User: How can a binder grip a helical surface where nonpolar side chains lie among charged and polar ones? The target is a Death-on-curing family protein from Paucilactobacillus, and the binder is a nanobody.

Target sequence: MNNIIYLTADIVIAINHQIVEINGVPKQKASIKDSKALESLIALPKQTSFGQELYPSMSAKAAIIFIKIIKKHVFADANKRTAVISLLWFLRKNNYNLNVNQKQLADYTLLIAKTDDNQLNYNNIIRWIDERISKTV

Starting nanobody: QVQLQESGGGLVQPGGSLRLSCAASGSTFSILLSGWYRQVPGKERELVATIASSGSTFFADSARGRFTISRGNAKNTVYLQMNNLKPEDTAVYYCWSIDRDLDFDPTWGQGTQVTVSS

Predicted starting complex, target first:
């Protein structure tokens, strides 16, 4: 917990800006559609209930921010791509690799995006990540 | 390498105004996003405002409507104009910038104290 490097709002905003403004389709613009949602989702990995973390493992912390960036539509554009890069950043900064190819990650991201919020199985997503990460140090 | 220096902090009465400045030097051509965090001792840092190289801005709820963020004409200085200041705005204000590399590591200034007290 105390040694974990967390995503912050400025980093997520910068990721979205780079995807849209520098590497994106012409005429797309980086803008924040829901700033309250952004502030809320960056706090989630540290959230507690009754003195226990709701997302205690690295995989759980990675999953919750990944899901929420995809589903909450914080940005006008590139929410899925922002979620992917944010996930990879979080894992890399904490000395984990995500052992998937680009197609596997893109397909899974799309599956989450297409699944209705009330049908998402968070534990399955956490497990999917957990089975595919490894410590790099 | 980018170096950041904040200025403009100080003591102000409730309802007053301050203008913080953040001067960037070094390799500034690749700065993607700049902004301000603030920190009350013993608490986590709170995002205040951002300004992108495109000019797009973002404000936290606590700042929206009272604060504005802008760049100077030469674009190496970022300003935070803080109006109608309240005691809860008391904090150390840190300027930061993020380079447009894939690692997105922020660079931080040393901080400037803002104290709102009667």
């Amino acid at each position: 917990m105390n040694n974990i490097i967390y995503l912050t709002a400025d980093i997520v905003i910068a990721i979205n800006h780079q995807i849209v403004e520098i590497n994106g389709v012409p005429k797309q613009k980086a803008s924040i559609k829901d700033s309250k949602a952004l502030e809320s989702l960056i706090a989630l990995p540290k959230q507690t209930s009754f003195g226990q973390e709701l997302y205690p493992s690295m995989s759980a912390k990675a999953a919750i921010i990944f899901i929420k960036i995809i589903k909450k539509h914080v940005f006008a554009d590139a929410n899925k791509r922002t979620a992917v890069i944010s996930l990879l950043w979080f894992l890399r900064k904490n000395n984990y690799n995500l052992n998937v190819n680009q197609k596997q990650l893109a397909d899974y991201t799309l599956l989450i995006a297409k699944t209705d919020d009330n049908q998402l199985n968070y534990n399955n997503i956490i497990r999917w990540i957990d089975e595919r990460i490894s410590k790099t140090v | 390498q980018v170096q950041l220096q904040e200025s403009g902090g100080g003591l102000v009465q409730p309802g007053g105004s301050l203008r913080l400045s953040c001067a960037a030097s070094g390799s500034t051509f690749s700065i993607l996003l700049s902004g301000w965090y603030r920190q009350v001792p013993g608490k986590e840092r709170e995002l205040v405002a951002t300004i992108a190289s495109s000019g797009s801005t973002f404000f936290a709820d606590s700042a929206r409507g009272r604060f504005t963020i802008s760049r100077g004409n030469a674009k190496n200085t970022v300003y935070l104009q803080m109006n109608n200041l309240k005691p809860e705005d008391t904090a150390v204000y840190y300027c930061w910038s993020i380079d447009r590399d894939l690692d997105f590591d922020p660079t931080w200034g040393q901080g400037t104290q803002v104290t709102v007290s009667s």

Reply: It has to cover nonpolar patches without stranding polar groups that give up their water. The target presents Ile13, Ala14 and Ile15 near Asp10, His17 and Gln18, with Arg92 and Lys93 adding positive charge. Numbering is sequential along each chain, without an antibody scheme. All structures and effects here come from computation, not experiment.

User: What does A52L+F58Y do? In the nanobody's CDR2, Ala52 rests against target His17, and Phe58 against Ile13, Ile32 and Ser35.

Reply: It is predicted to weaken binding. Leu52 additionally reaches target Ile13 and Ala30, Tyr58 hydrogen-bonds to Glu39, and nanobody Ser53 gains a hydrogen bond to His17. The extra contacts bring no net benefit, and this pair alone cannot show which mutation is responsible.

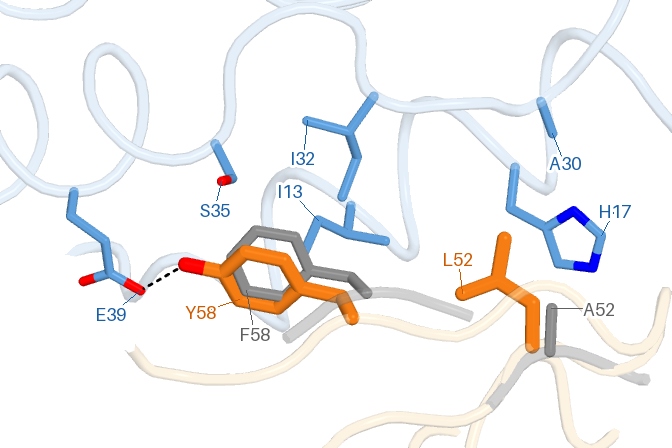
A52L+F58Y near target Ile13, His17, Ile32 and Glu39, with old side chains gray, new ones orange and target residues blue. The close-ups each come from a single predicted structure, whose polar contacts are dashed; the description keeps to bonds found in a majority of the models.

User: What about L32G? Leu32, in CDR1, lies across target Ala14, His17 and Gln18.

Reply: Computed binding goes down sharply, and the mutant has no reliable docked position. Glycine probably uncovers this patch of helix and may also loosen the loop.

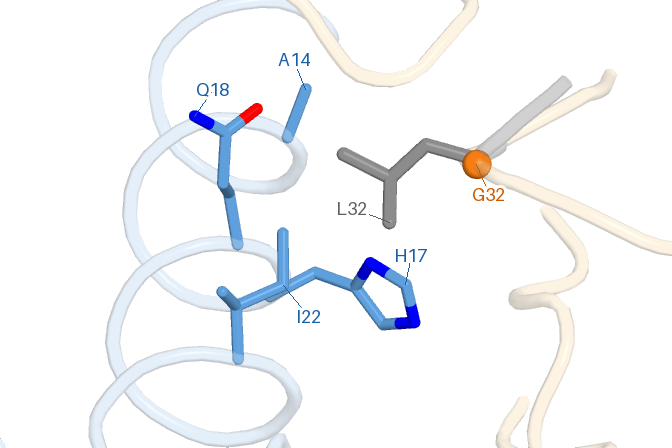
L32G beside target Ala14, His17 and Gln18.

User: And A52L+S56D? Ala52 meets target His17, while Ser56, also in CDR2, just grazes His17 and Ala30.

Reply: That mutant is a much poorer predicted binder. Its placement is too uncertain to read contacts from, so the cost cannot be divided between added bulk and added charge.

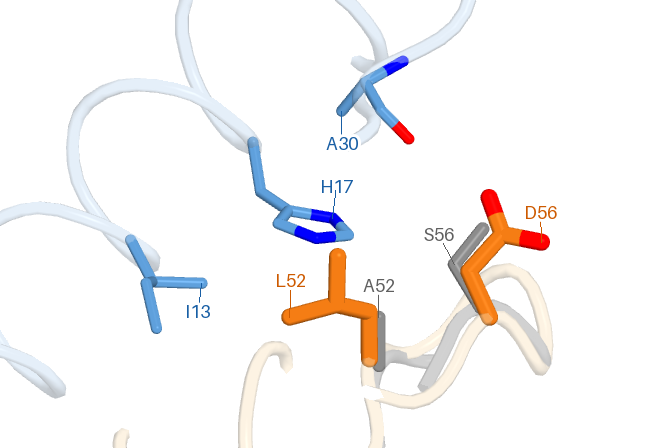
A52L+S56D laid onto the earlier design's pose, near target Ile13, His17 and Ala30.

User: What does A52L do alone, replacing the methyl group that touches target His17?

Reply: The predicted effect is negative, again without a dependable pose. Leucine is therefore costly by itself, perhaps because there is little room beside the histidine ring. The starting nanobody remains the best design so far.

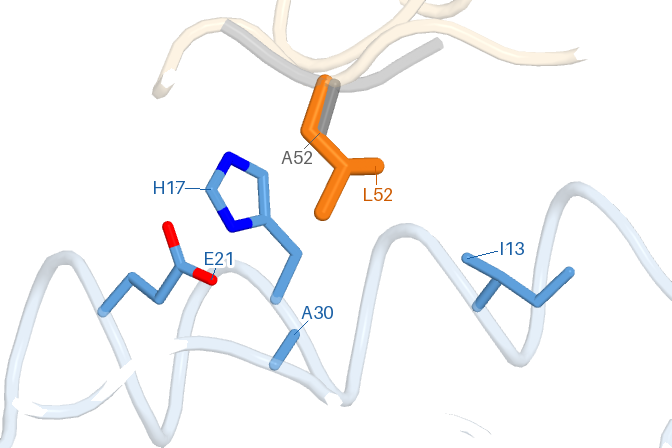
A52L near target Ile13, His17 and Ala30.

User: How does S54N+S56D fare? Both CDR2 serines make only glancing contact, Ser54 with target His17 and Glu21, and Ser56 with His17 and Ala30.

Reply: It is predicted to strengthen binding and becomes the best design so far. Asn54 hydrogen-bonds to the backbone of target Ala30. Asp56 bonds to the backbone of Ile32 and sits against His17 and Ser31, while framework Leu47 gains contact with Ala9 and Asp10. The longer polar side chains plausibly reach backbone groups available in this target loop, though neither mutation is isolated.

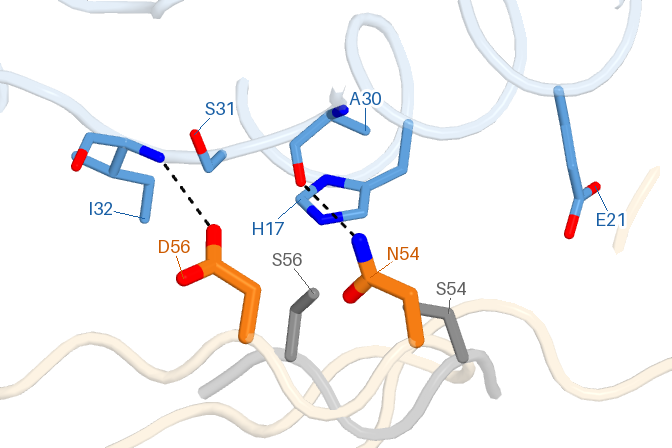
S54N+S56D with target His17, Ala30, Ser31 and Ile32.

User: On that background, what about L32P+F59R? Leu32 covers target Ala14, His17 and Gln18, and CDR2's Phe59 brushes Glu39.

Reply: The mutant is far inferior by the score and has no trustworthy pose. Proline offers less reach and restricts the backbone, so losing leucine's coverage is a plausible cause. The arginine's share is unknown.

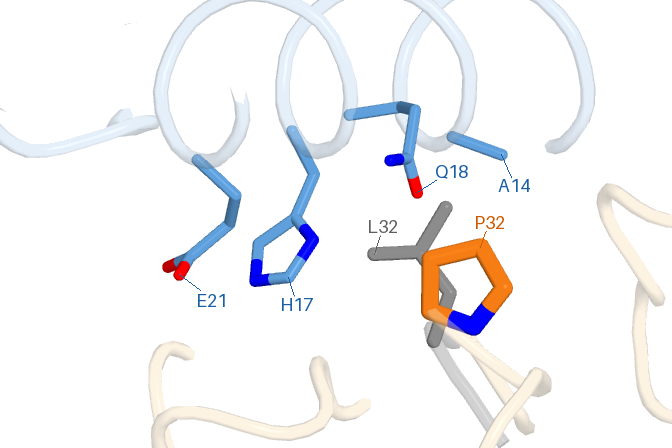
L32P beside target Ala14, His17 and Gln18.

User: What happens with D99L? Asp99, in CDR3, has no consistent contact with the target.

Reply: Computed binding goes up, and Leu99 is carried forward. It only skims target Gln18, so direct contacts do not explain the gain. Removing a negative charge or altering the loop's preferred shape might contribute.

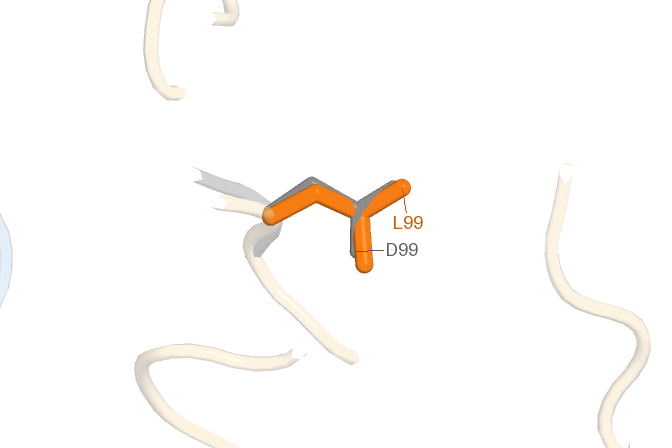
D99L, with no target residue close enough to be drawn.

User: With Asn54, Asp56 and Leu99 in place, what does A52L do? Ala52 still leans on target His17.

Reply: It is predicted to weaken binding greatly. Leu52 touches target Ile13 as well as His17, but Asn54 loses its bond to Ala30, Asp56 leaves Ser31, and Leu47 leaves Asp10. The larger side chain seems to push its neighbors out of position.

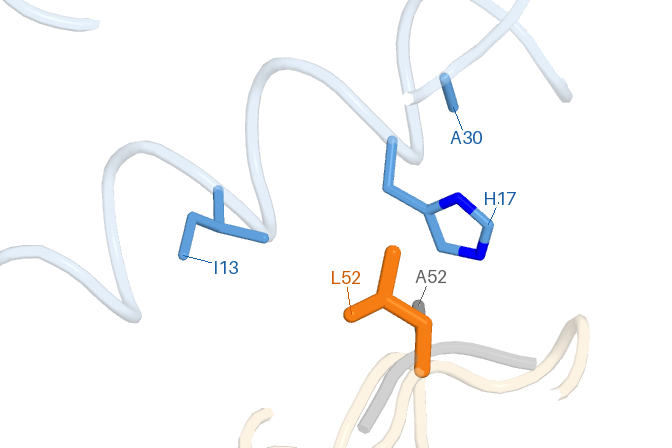
A52L with target Ile13, His17 and Ala30.

User: And L32Y+F59S? These replace the leucine over target Ala14, His17 and Gln18 and the phenylalanine at the edge of Glu39.

Reply: The predicted effect is strongly negative. Tyr32 keeps only the Gln18 contact, Ser59 makes no lasting contact, and Asp56 loses target Ser31. A flat ring may fit this patch less well than branched leucine, although F59S could also contribute.

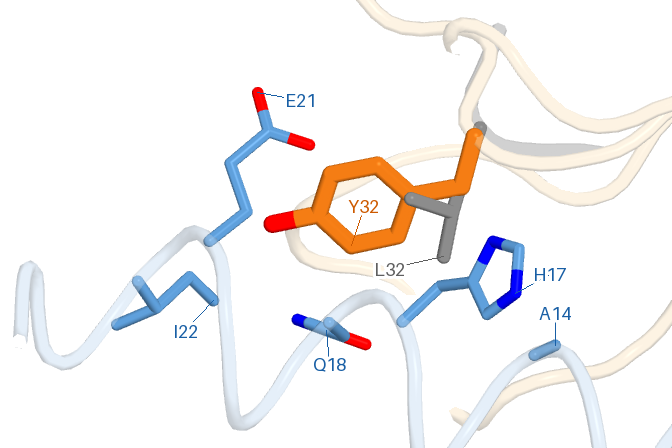
L32Y near target Ala14, His17 and Gln18.

User: What about F58L+R100V? In the best design so far, Phe58 contacts target Ala9, Ile13, Ile32, Ser35, Leu38 and Glu39, and CDR3's Arg100 forms a salt bridge with Glu21.

Reply: Computed binding goes down steeply. Leu58 retains only target Ile32, and Val100 touches Ile22 with no charge to offer Glu21. Nanobody Asp56 now sits near the similarly charged Glu21, and Asn54 loses its bond to Ala30. Both the reduced packing and the missing salt bridge could matter.

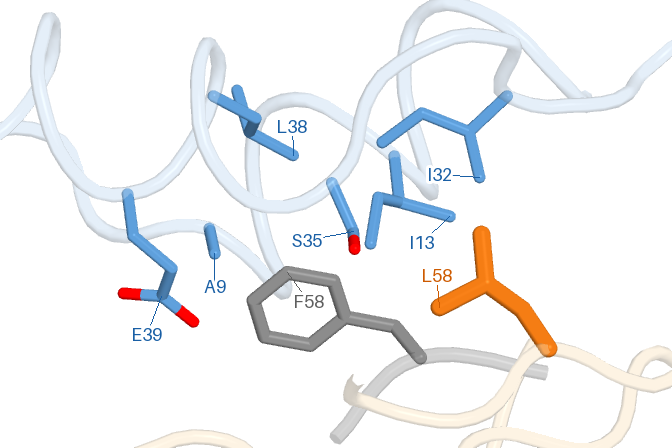
F58L among target Ala9, Ile13, Ile32, Ser35, Leu38 and Glu39.

User: How about N54E+I98L? Asn54 bonds to the backbone of target Ala30, and CDR3's Ile98 touches Asp10 and Ala14.

Reply: Predicted binding is about the same, so neither mutation is kept. Glu54 hydrogen-bonds to target His17 instead, Leu98 moves to Ile11, and nanobody Phe104 loses Trp89. The exchanged contacts may roughly balance.

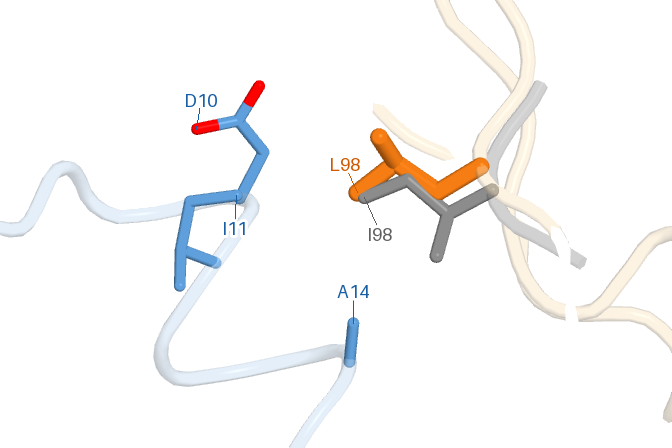
I98L near target Asp10, Ile11 and Ala14.

User: What does D56E+D101L do? Asp56 touches target His17 and Ser31 and bonds to the Ile32 backbone. In CDR3, Asp101 bonds to Gln18 through its own backbone.

Reply: The predicted effect is essentially neutral, and the best design so far stays. Glu56 keeps the Ile32 bond and adds hydrogen bonds to His17 and Ser31, while Phe104 loses target Trp89. Leu101 preserves the Gln18 bond, which needs no particular side chain. Position 56 appears to accept either acid.

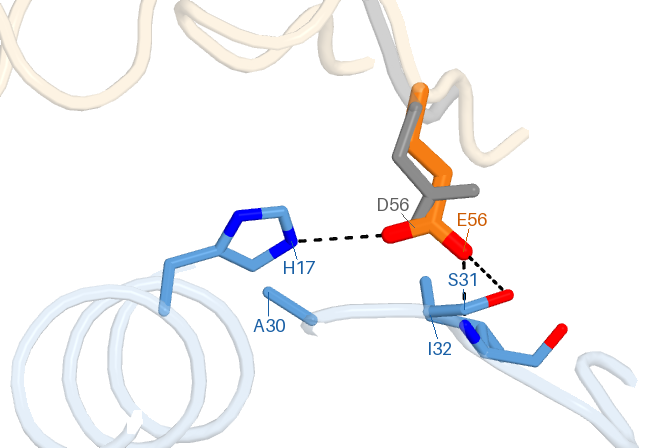
D56E with target His17, Ser31 and Ile32.

User: And A52V+F104I? Ala52 contacts target His17, and CDR3's Phe104 nestles among Ala14, Ile15, Gln18 and Trp89.

Reply: This is a far poorer predicted binder. Val52 still touches His17. Ile104 contacts target Ile11, Ala14 and Ile15 but misses Gln18 and Trp89, and framework Tyr37 gains a hydrogen bond to Thr8. Isoleucine may be unable to span the ring's patch, while valine may crowd position 52 as leucine seems to.

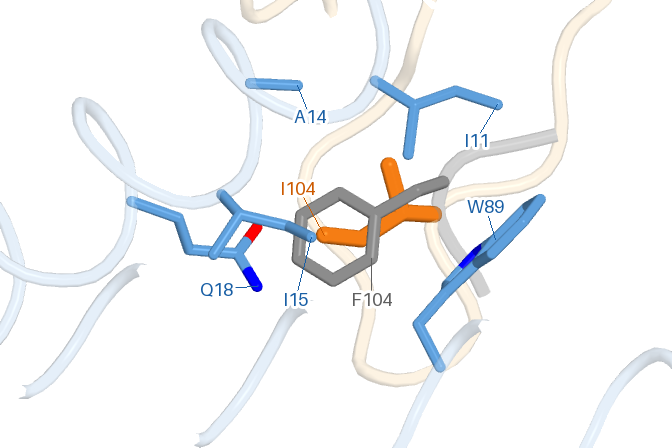
F104I among target Ile11, Ala14, Ile15, Gln18 and Trp89.

User: What about L33S+L102G? CDR1's Leu33 sits against target Asp10, Ile13 and Ala14, while CDR3's Leu102 has no regular target partner.

Reply: The mutant is superior by the score and becomes the best design so far. Ser33 only grazes Ala14, Gly102 makes no stable contact, and the Asn54 bond to Ala30 and Asp56 packing against Ser31 disappear. The contacts do not account for the improvement. Less crowding near target Asp10 or a more flexible CDR3 might, but the two mutations are not separated.

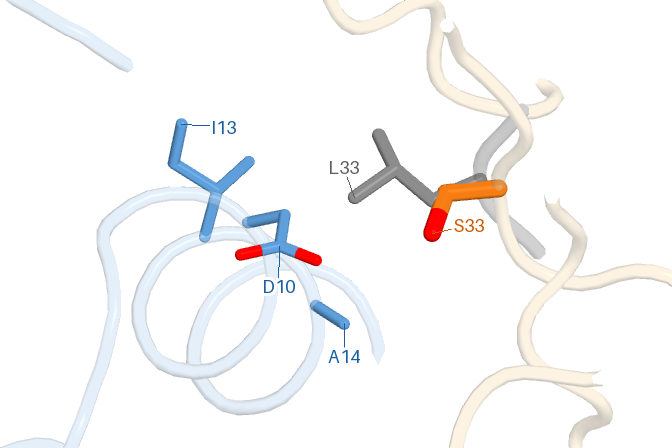
L33S near target Asp10, Ile13 and Ala14.

User: From there, what does L32A+S33G do? Leu32 spans target Ala14, His17 and Gln18, with Ser33 lightly touching Ala14.

Reply: It is predicted to weaken binding substantially, and the nanobody shifts on the target. Ala32 retains only Gln18, and Gly33 brushes His17. New contacts appear elsewhere, but Tyr37 loses its hydrogen bond to target Asp10, Glu44 its salt bridge with Lys46, and Leu47 its contact with Ala9. Together with L32G, this suggests that leucine helps seat the whole interface.

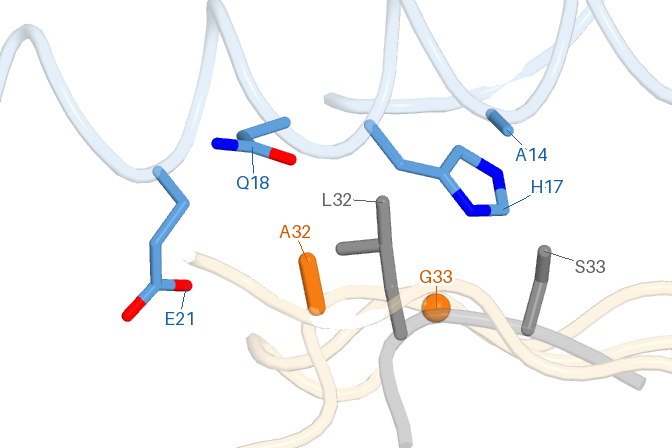
L32A+S33G near target Ala14, His17 and Gln18.

User: Which design is best overall?

Reply: The one carrying L33S+S54N+S56D+D99L+L102G. It is a far better predicted binder than the starting nanobody, and its interface is modelled with confidence.

Final sequence: QVQLQESGGGLVQPGGSLRLSCAASGSTFSILSSGWYRQVPGKERELVATIASNGDTFFADSARGRFTISRGNAKNTVYLQMNNLKPEDTAVYYCWSILRDGDFDPTWGQGTQVTVSS

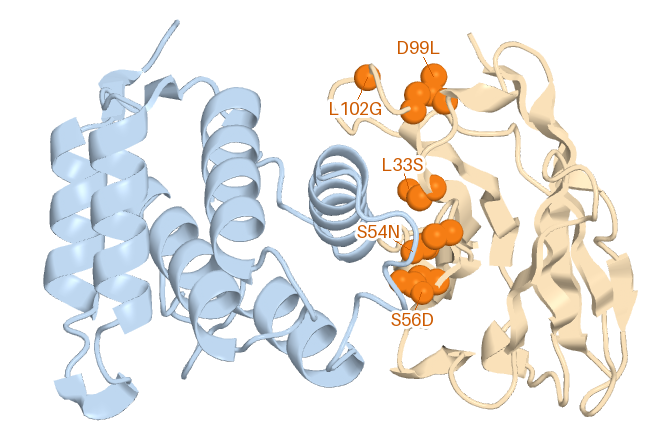
The final complex, with the target pale blue, the nanobody pale orange and side chains that differ from the start as orange spheres.

User: So what does this target want from a binder?

Reply: The predictions favor nonpolar side chains that fit its helical face closely. On the nanobody, that means Leu32 over target Ala14, His17 and Gln18, and a small Ala52 against His17. Phe58 covers the patch around target Ile13, Ile32 and Leu38, and Phe104 reaches Ile15 and Trp89, though the evidence for both rings comes from paired mutations.

Around these, the favored design supplies polar partners. Nanobody Asn54 lies against target His17, Asp56 hydrogen-bonds to Ser31, and Tyr37 to Asp10. Arg100 pairs with target Glu21, Arg64 with Glu39, Glu44 with Lys46, Asp103 with Arg92 and Lys93, and Asp105 with Lys93, although none of these salt bridges is tested alone. Leucine is preferred to aspartate at 99, and Ser33 and Gly102 are favored together, for reasons the contacts leave open.

The predictions argue against replacing Leu32, enlarging Ala52, or trading the rings at 58 and 104 for aliphatic side chains. They also caution against choosing a mutation for its extra contacts alone, since those can come at the expense of its neighbors' fit.